# Fitting an antibody to the loops of a zinc-finger domain

A site made of loops poses an awkward chemical problem. Nonpolar side chains, which are best shielded from water, lie beside hydroxyls and backbone groups that need hydrogen-bond partners once they are covered. A binder has to satisfy both within a small area. Here the loops belong to a transcription factor zinc-finger domain-containing protein from Pirellulaceae, and the binder is an antibody Fv with heavy (VH) and light (VL) variable domains.

Target sequence: MIPEHSIDYCPICGGGLCGIRICGIDTNAPHGLVVCDECEAIWLSPSITAPHQYPDSSNAACPICLAPLWGDQSRWATYEDCVVLGWEHAIDPELDHVNES

Starting design: VH: EVQLQESGPSLVKPSQTLSLTCSVTGDSIANKYWSWIRKFPGNKLEYMGYIFNEQFIYYHPSLKSRISITRDTSKNQYYLQLNSVTTEDTATYYCASESLDVWGAGTTVTVSS VL: DIVLTQSPATLSVTPGDSVSLSCRASQSIRKALHWYQQKSHESPRLLIKYSSTLQSGIPSRFSGSGSGTDFTLSINSVETEDFGMYFCQQSLEEPYTFGGGTKLEIK

A model of the two together, with the target as the first chain:
């Protein structure tokens, strides 16, 4: 799976996309993450020059809510999700992945 | 333009608590990472820790038992508290923005009897 | 802890020379290596983020390269304002660590 909307190529590993992910989808507190799709570095905001963290390799969890990072309460954010997060202006449209419907 | 400025005492006695304030202007401190770094005599730099919010705080392991980093978003300030200081805590203390791209001017703290 | 070893400790040059400063990590830090300049009585100044990304307002004579364990800061045609201390710093994993510095001084 690759991100639909990304900030940039990952500055740490150089190869991955730092994509916007939304977590807590079916809860009263949905929230955003930026996650590299290759090295799994996690940022709590679109600022990928900020400190990052890594999920536990045996049990990858969202650092905010502790739900599974790749579980059914999270997804690569749609454009509408990015607007809800207030992060649509951080997207690099040159890195967008177009989903064929 | 973001600016940071450290404030606090320049002299602290051994065993006391060092308390510093970083005042931030030009940006809100909410939902961003804010760091403390110190430079010892002899040009050795140490990353002390950061605060993002009250749930996401990092401390250098060697300091973890005596360091506290806190914030007050209404004053747009964040704080360093270092307990039980010794002369080995003599250093210039810097606050710095999330990407370590904007630093305060630094404040030199001497721990001495 | 990840140890960063900078060499040389001191580099004496004449303005106009081109120089390279080395930072070697004790284990792979991928591209999570950053370069700072600190002149006397000043705060550190970020030059390069993530090995090679030149920061806004930094002269183009500065450049960075490397990945893994070996990193280089290059200054093409050193100017008098470039003399001072240079530090590398890693952010791959906590504790974040700095190198011991290279002093760039006039010959």
């Amino acid at each position: 799976m690759i991100p639909e909307h990304s900030i940039d190529y990952c500055p740490i590993c150089g190869g991955g996309l730092c994509g916007i992910r939304i977590c807590g989808i079916d809860t009263n507190a949905p929230h955003g993450l930026v996650v590299c799709d290759e090295c799994e570095a996690i940022w709590l905001s679109p600022s990928i020059t900020a400190p990052h963290q890594y999920p536990d390799s045996s049990n990858a969890a969202c650092p905010i809510c502790l739900a599974p990072l790749w579980g059914d309460q999270s997804r690569w954010a749609t454009y509408e999700d990015c607007v809800v997060l207030g992060w649509e202006h951080a997207i690099d449209p040159e890195l967008d992945h177009v989903n064929e419907s | 333009e973001v600016q940071l400025q450290e404030s606090g005492p320049s002299l602290v006695k051994p065993s006391q608590t060092l308390s510093l304030t970083c005042s931030v202007t030009g940006d809100s401190i909410a939902n961003k990472y804010w760091s403390w770094i110190r430079k010892f005599p002899g040009n050795k730099l140490e990353y002390m820790g950061y605060i993002f919010n009250e749930q996401f705080i990092y401390y250098h392991p060697s300091l973890k038992s005596r360091i506290s980093i806190t914030r007050d978003t209404s004053k747009n300030q964040y704080y360093l508290q270092l307990n039980s200081v010794t002369t080995e805590d003599t250093a210039t203390y810097y606050c710095a923005s999330e990407s370590l791209d904007v630093w305060g001017a630094g404040t030199t703290v001497t721990v001495s009897s | 802890d990840i140890v960063l070893t900078q060499s040389p400790a001191t580099l004496s040059v004449t303005p106009g020379d081109s120089v390279s400063l080395s930072c070697r990590a004790s284990q792979s830090i991928r591209k999570a290596l950053h370069w700072y300049q600190q002149k006397s009585h000043e705060s550190p100044r970020l030059l390069i983020k993530y090995s090679s990304t030149l920061q806004s307002g930094i002269p183009s004579r500065f450049s960075g390269s490397g990945s893994g364990t070996d990193f280089t800061l290059s200054i093409n045609s050193v100017e008098t304002e470039d003399f001072g201390m240079y530090f590398c710093q890693q952010s791959l994993e906590e504790p974040y660590t700095f190198g011991g510095g290279t002093k760039l001084e006039i010959k």

Residues are numbered sequentially along each chain, not by an antibody scheme. All structures and binding effects here are computed rather than measured, and they may be mistaken.

In the starting model, VH meets target L44, S47, T49 to P51, P63 and I64, while VL meets target P11 to C13, I48, T49 and H52. Each candidate makes one change to the parent sequence, meaning the best design so far, and is compared with it.

## VH Y33N

Replacing this CDR-H1 tyrosine with asparagine is predicted to be strongly deleterious. In the parent sequence, the ring rests against target A50 and P51. With asparagine, the antibody cannot be placed reliably on the target. A short, polar amide is probably a poor substitute for a broad ring over these nonpolar residues, and the change is dropped.

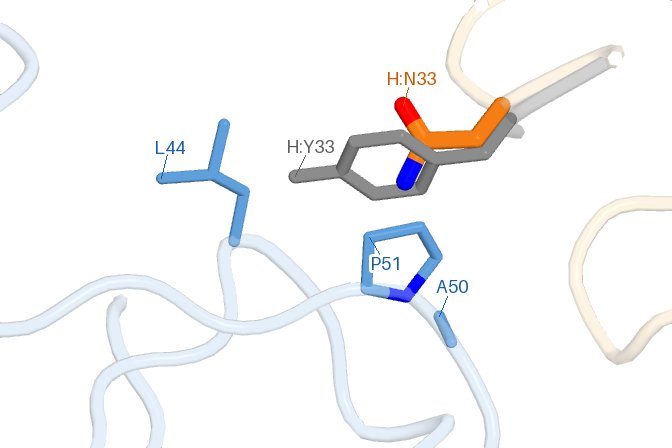
VH Y33N laid onto the parent pose near target L44, A50 and P51, with the old side chain in gray, the new one in orange and target residues in blue. In every panel, a dashed line is a polar contact in that particular model; the discussion ignores those that don't recur across predictions.

## VL Y50L

Leucine in place of this CDR-L2 tyrosine is inferior by the score. The tyrosine touches target P11 and T49 and hydrogen-bonds to the backbone of I48, whereas leucine keeps only the T49 contact.

The effects spread: VL R30 and K31 lose their hold on target I12, VH E98 moves its hydrogen bond from target S47 to S45, and VH Y33 picks up target L44. The tyrosine may help position the antibody across both target segments, and it stays.

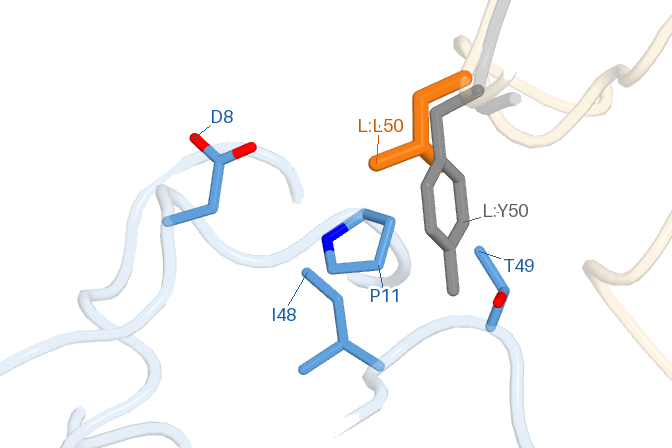
VL Y50L with target D8, P11, I48 and T49, the parent binder laid onto the new pose.

## VH Y33K

The candidate with lysine at VH 33 is far inferior by the score and is set aside. It gives up the ring that covers target A50 and P51, and no dependable binding arrangement emerges. Lysine is long enough to reach, but its flexible chain and charged tip seem ill suited to this nonpolar patch.

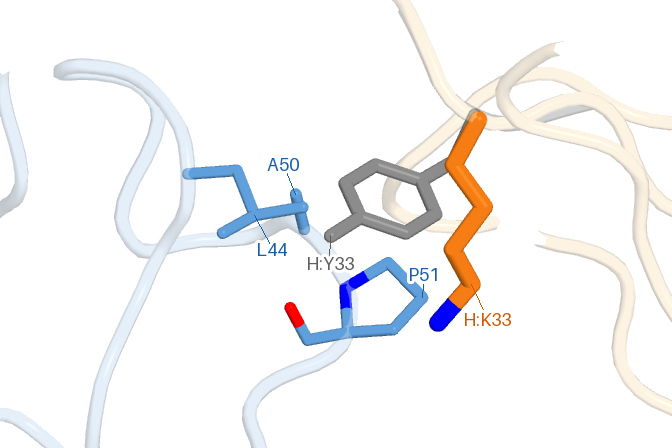
VH Y33K superimposed on the parent pose beside target L44, A50 and P51.

## VH Y33F

Phenylalanine at the same position is predicted to be beneficial. It preserves the contacts with target A50 and P51 and adds one with L44. Only the hydroxyl is removed, so the ring can still lie against the proline, and its now nonpolar edge plausibly makes a better neighbor for the leucine. VH Y33F enters the parent sequence.

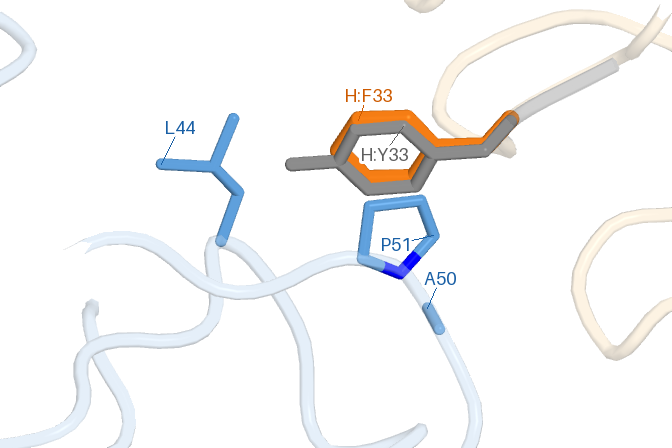
VH Y33F beside target L44, A50 and P51.

## VL K31A

Trimming this CDR-L1 lysine to alanine is predicted to be highly deleterious. The lysine forms a backbone-to-backbone hydrogen bond with target I12, while the alanine candidate yields no trustworthy complex. That contact does not explain the result, since alanine has the same backbone groups. The side chain may support the loop's shape or contribute useful charge, and it is retained.

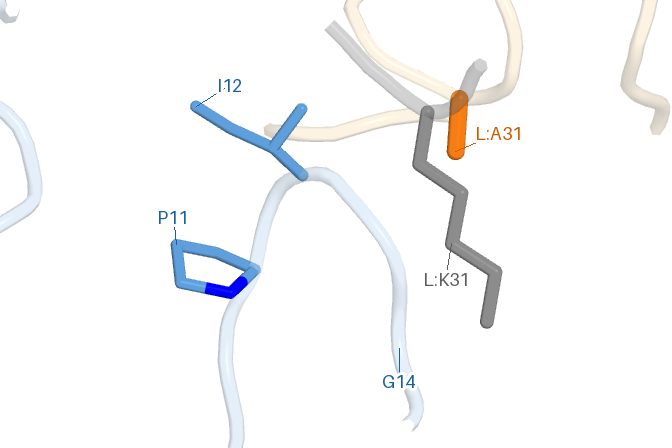
VL K31A overlaid on the parent pose, with target P11, I12 and G14.

## VH S99L

Exchanging serine for leucine in CDR-H3 gives a candidate that is much inferior by the score. The serine sits against target T49 and hydrogen-bonds to it. With leucine, the antibody's placement becomes uncertain. The larger side chain has no hydroxyl and may also crowd the threonine, so serine stays.

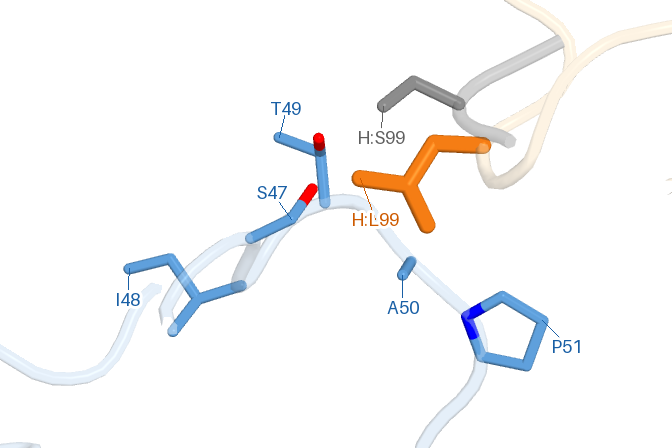
VH S99L laid onto the parent pose along target S47, I48, T49, A50 and P51.

## VL Y96Q

Glutamine in place of this CDR-L3 tyrosine is predicted to be severely deleterious. In the current parent sequence, the tyrosine leans on target P51, as VH F33 does. The glutamine candidate has no convincing fit and is discarded. Glutamine can still form hydrogen bonds, which suggests that the missing feature is the ring's flat surface.

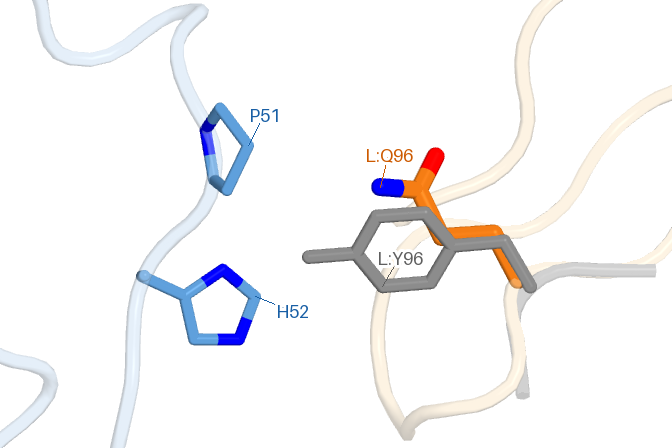
VL Y96Q superimposed on the parent pose near target P51 and H52.

## VH F33M

Methionine at VH 33 is far inferior to phenylalanine by the score. The ring spans target L44, A50 and P51, but methionine leaves no reliable model of the interface. Hydrophobicity alone therefore appears insufficient. Together with asparagine and lysine, this result points to a need for a rigid aromatic side chain, and VH F33 remains.

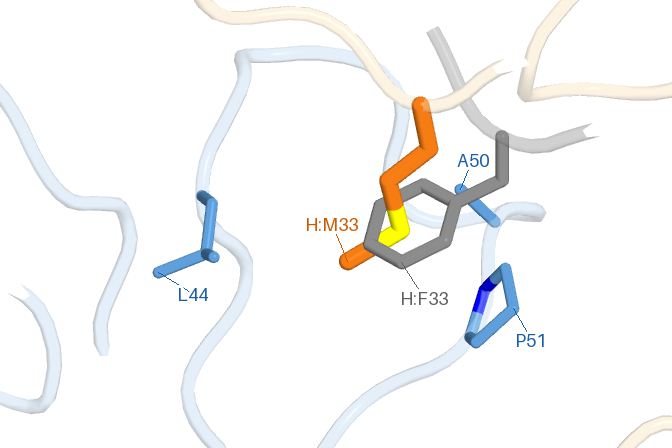
VH F33M with target L44, A50 and P51.

## VL Y50S

Serine at VL 50 is predicted to be strongly deleterious. Tyrosine reaches target P11, T49 and the I48 backbone, and without it this candidate cannot be positioned with confidence. Serine also has a hydroxyl, but probably holds it too close to its own backbone to do the same job, and it offers little surface for packing. The parent sequence stands.

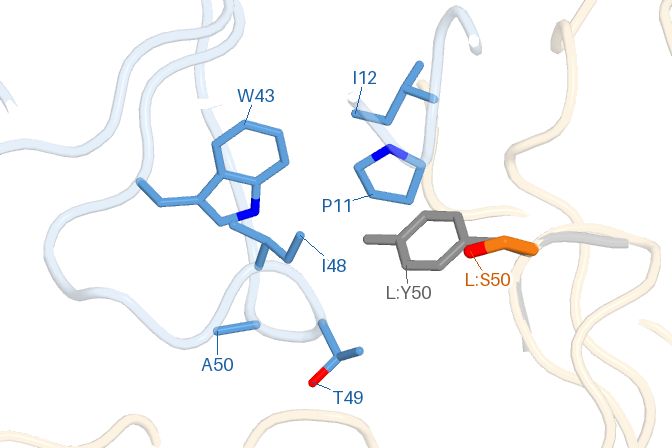
VL Y50S overlaid on the parent pose among target P11, I12, W43, I48, T49 and A50.

## VH Q55W

Swapping this CDR-H2 glutamine for tryptophan is predicted to be neutral. Glutamine hydrogen-bonds to the backbone of target I64, while tryptophan finds no lasting partner. Neighboring VH F56 trades its contact with target I64 for one with Q53, and VH Y50 gains a hydrogen bond to that same target glutamine. The gains and losses may roughly cancel, and the change is not carried forward.

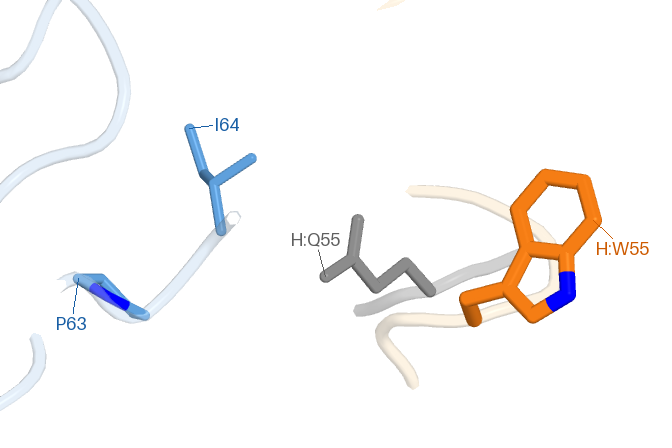
VH Q55W near target P63 and I64.

## VH F56V

Valine at the next CDR-H2 position is inferior by the score. Phenylalanine bridges target L44, P63 and I64, but the shorter valine reaches only L44. Hydrogen bonds appear elsewhere, from VH Y50 to target Q53, VH S99 to the target T49 backbone, and VL Y96 to the target H52 backbone. They apparently do not repay the lost nonpolar contact, so phenylalanine is kept.

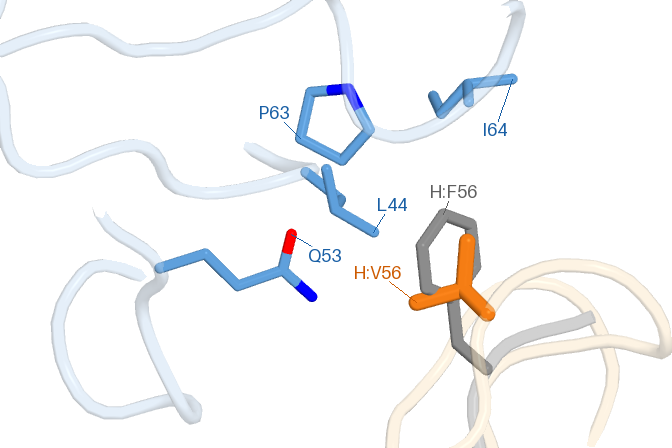
VH F56V with target L44, Q53, P63 and I64.

## VL L92F

Enlarging this CDR-L3 leucine to phenylalanine makes the candidate superior by the score. The backbone hydrogen bond to target H52 persists, and the new ring also reaches target I12. The likely gain is extra buried nonpolar surface, with one residue now linking separate stretches of the target. VL L92F joins VH Y33F in the parent sequence.

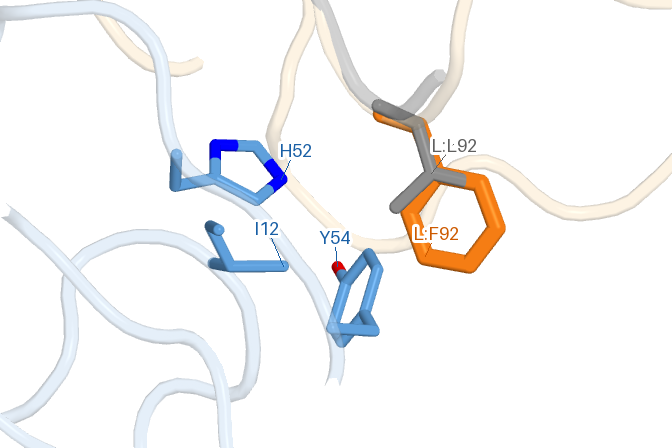
VL L92F beside target I12, H52 and Y54.

## VL Y50M

Putting methionine at VL 50 is predicted to be highly deleterious. Where tyrosine engages target P11, I48 and T49, methionine gives no well-defined complex. Leucine, serine and methionine all fall short here, which suggests that the position favors tyrosine's ring, perhaps together with its hydroxyl. Tyrosine again stays.

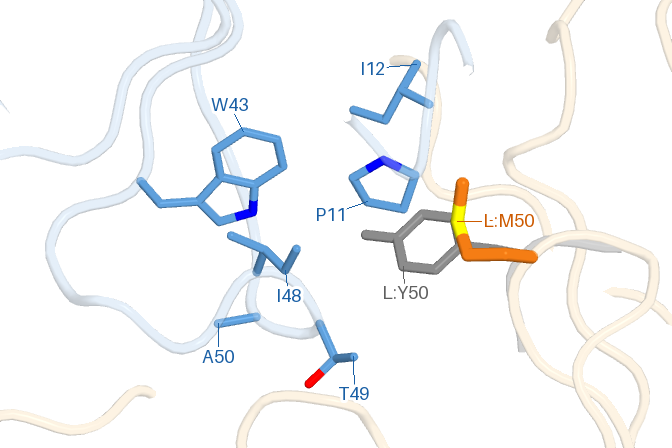
VL Y50M laid onto the parent pose with target P11, I12, W43, I48, T49 and A50.

## VL R30M

Changing this CDR-L1 arginine to methionine is predicted to be beneficial. Both side chains lie against target I12 and C13, and after the change the adjacent VL K31 also touches target G14. Arginine seems to serve here mainly as a packing surface, which methionine can supply without bringing a charge next to nonpolar residues. VL R30M is carried forward.

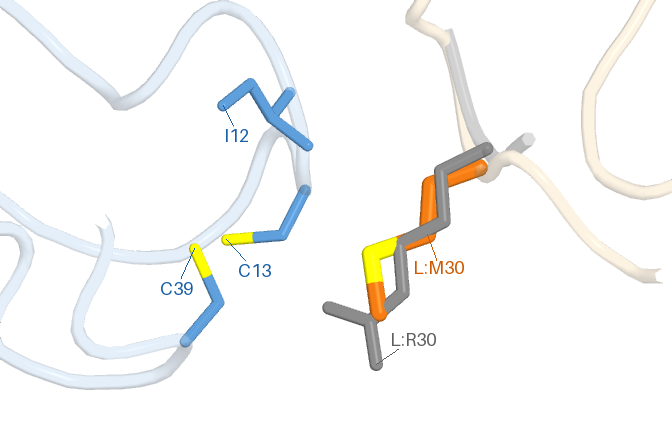
VL R30M near target I12, C13 and C39.

## VH Y50G

Glycine in place of this CDR-H2 tyrosine is far inferior by the score. The change deletes a ring that contacts target P51, and the model no longer settles on a credible binding mode. A gap beside the proline is one plausible cause, and a more flexible backbone is another. The tyrosine is retained.

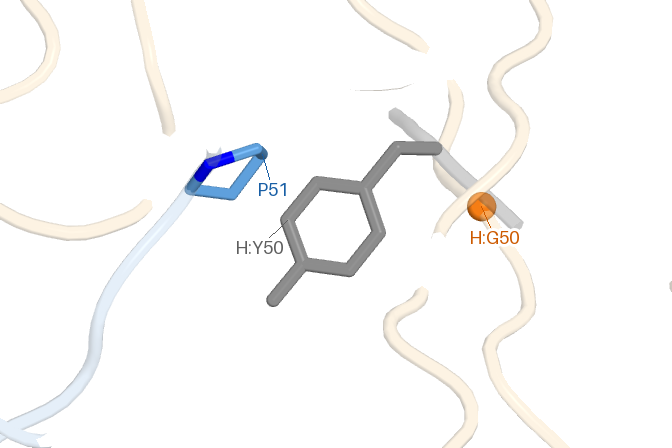
VH Y50G next to target P51.

## The resulting design: VH Y33F, VL R30M and VL L92F

The best design carries these three changes. It is far superior to the starting design by the score, and its interface is predicted with confidence.

Final design: VH: EVQLQESGPSLVKPSQTLSLTCSVTGDSIANKFWSWIRKFPGNKLEYMGYIFNEQFIYYHPSLKSRISITRDTSKNQYYLQLNSVTTEDTATYYCASESLDVWGAGTTVTVSS VL: DIVLTQSPATLSVTPGDSVSLSCRASQSIMKALHWYQQKSHESPRLLIKYSSTLQSGIPSRFSGSGSGTDFTLSINSVETEDFGMYFCQQSFEEPYTFGGGTKLEIK

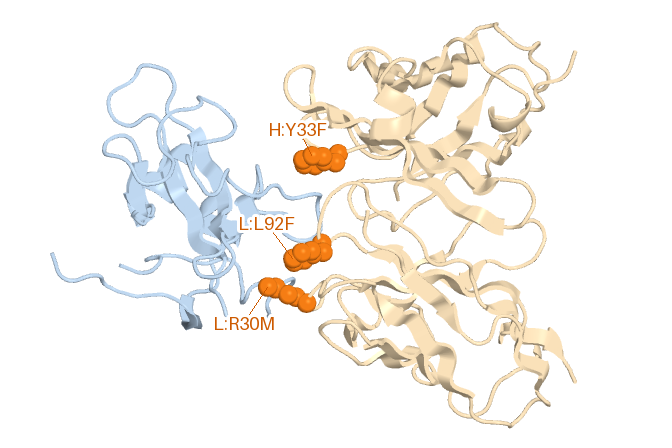
The whole final complex, with the target in pale blue, the binder in pale orange and the side chains that differ from the start as orange spheres.

## What this target wants from a binder

The predictions favor aromatic rings around target P51 and L44. VH F33, VH Y50 and VL Y96 meet the proline, while VH F33, F52 and F56 cover the leucine, with F56 extending to target P63 and I64. Phenylalanine is the best of the residues tried at VH 33.

Along target P11 to C13, they favor tyrosine at VL 50, methionine at VL 30 and phenylalanine at VL 92. Lysine is preferred to alanine at VL 31, although the reason is unclear.

Polar partners belong by the target's hydroxyls: the small VH S99 pairs with target T49, and VH E98, which is not varied, pairs with target S47. VH 55 looks more permissive, on the evidence of one change.

The predictions argue against replacing interface rings with smaller or more flexible side chains, even hydrophobic ones, and against putting a bulky nonpolar residue at VH 99. They favor keeping the rings and backbone hydrogen bonds while improving the nonpolar fit beside target L44 and I12.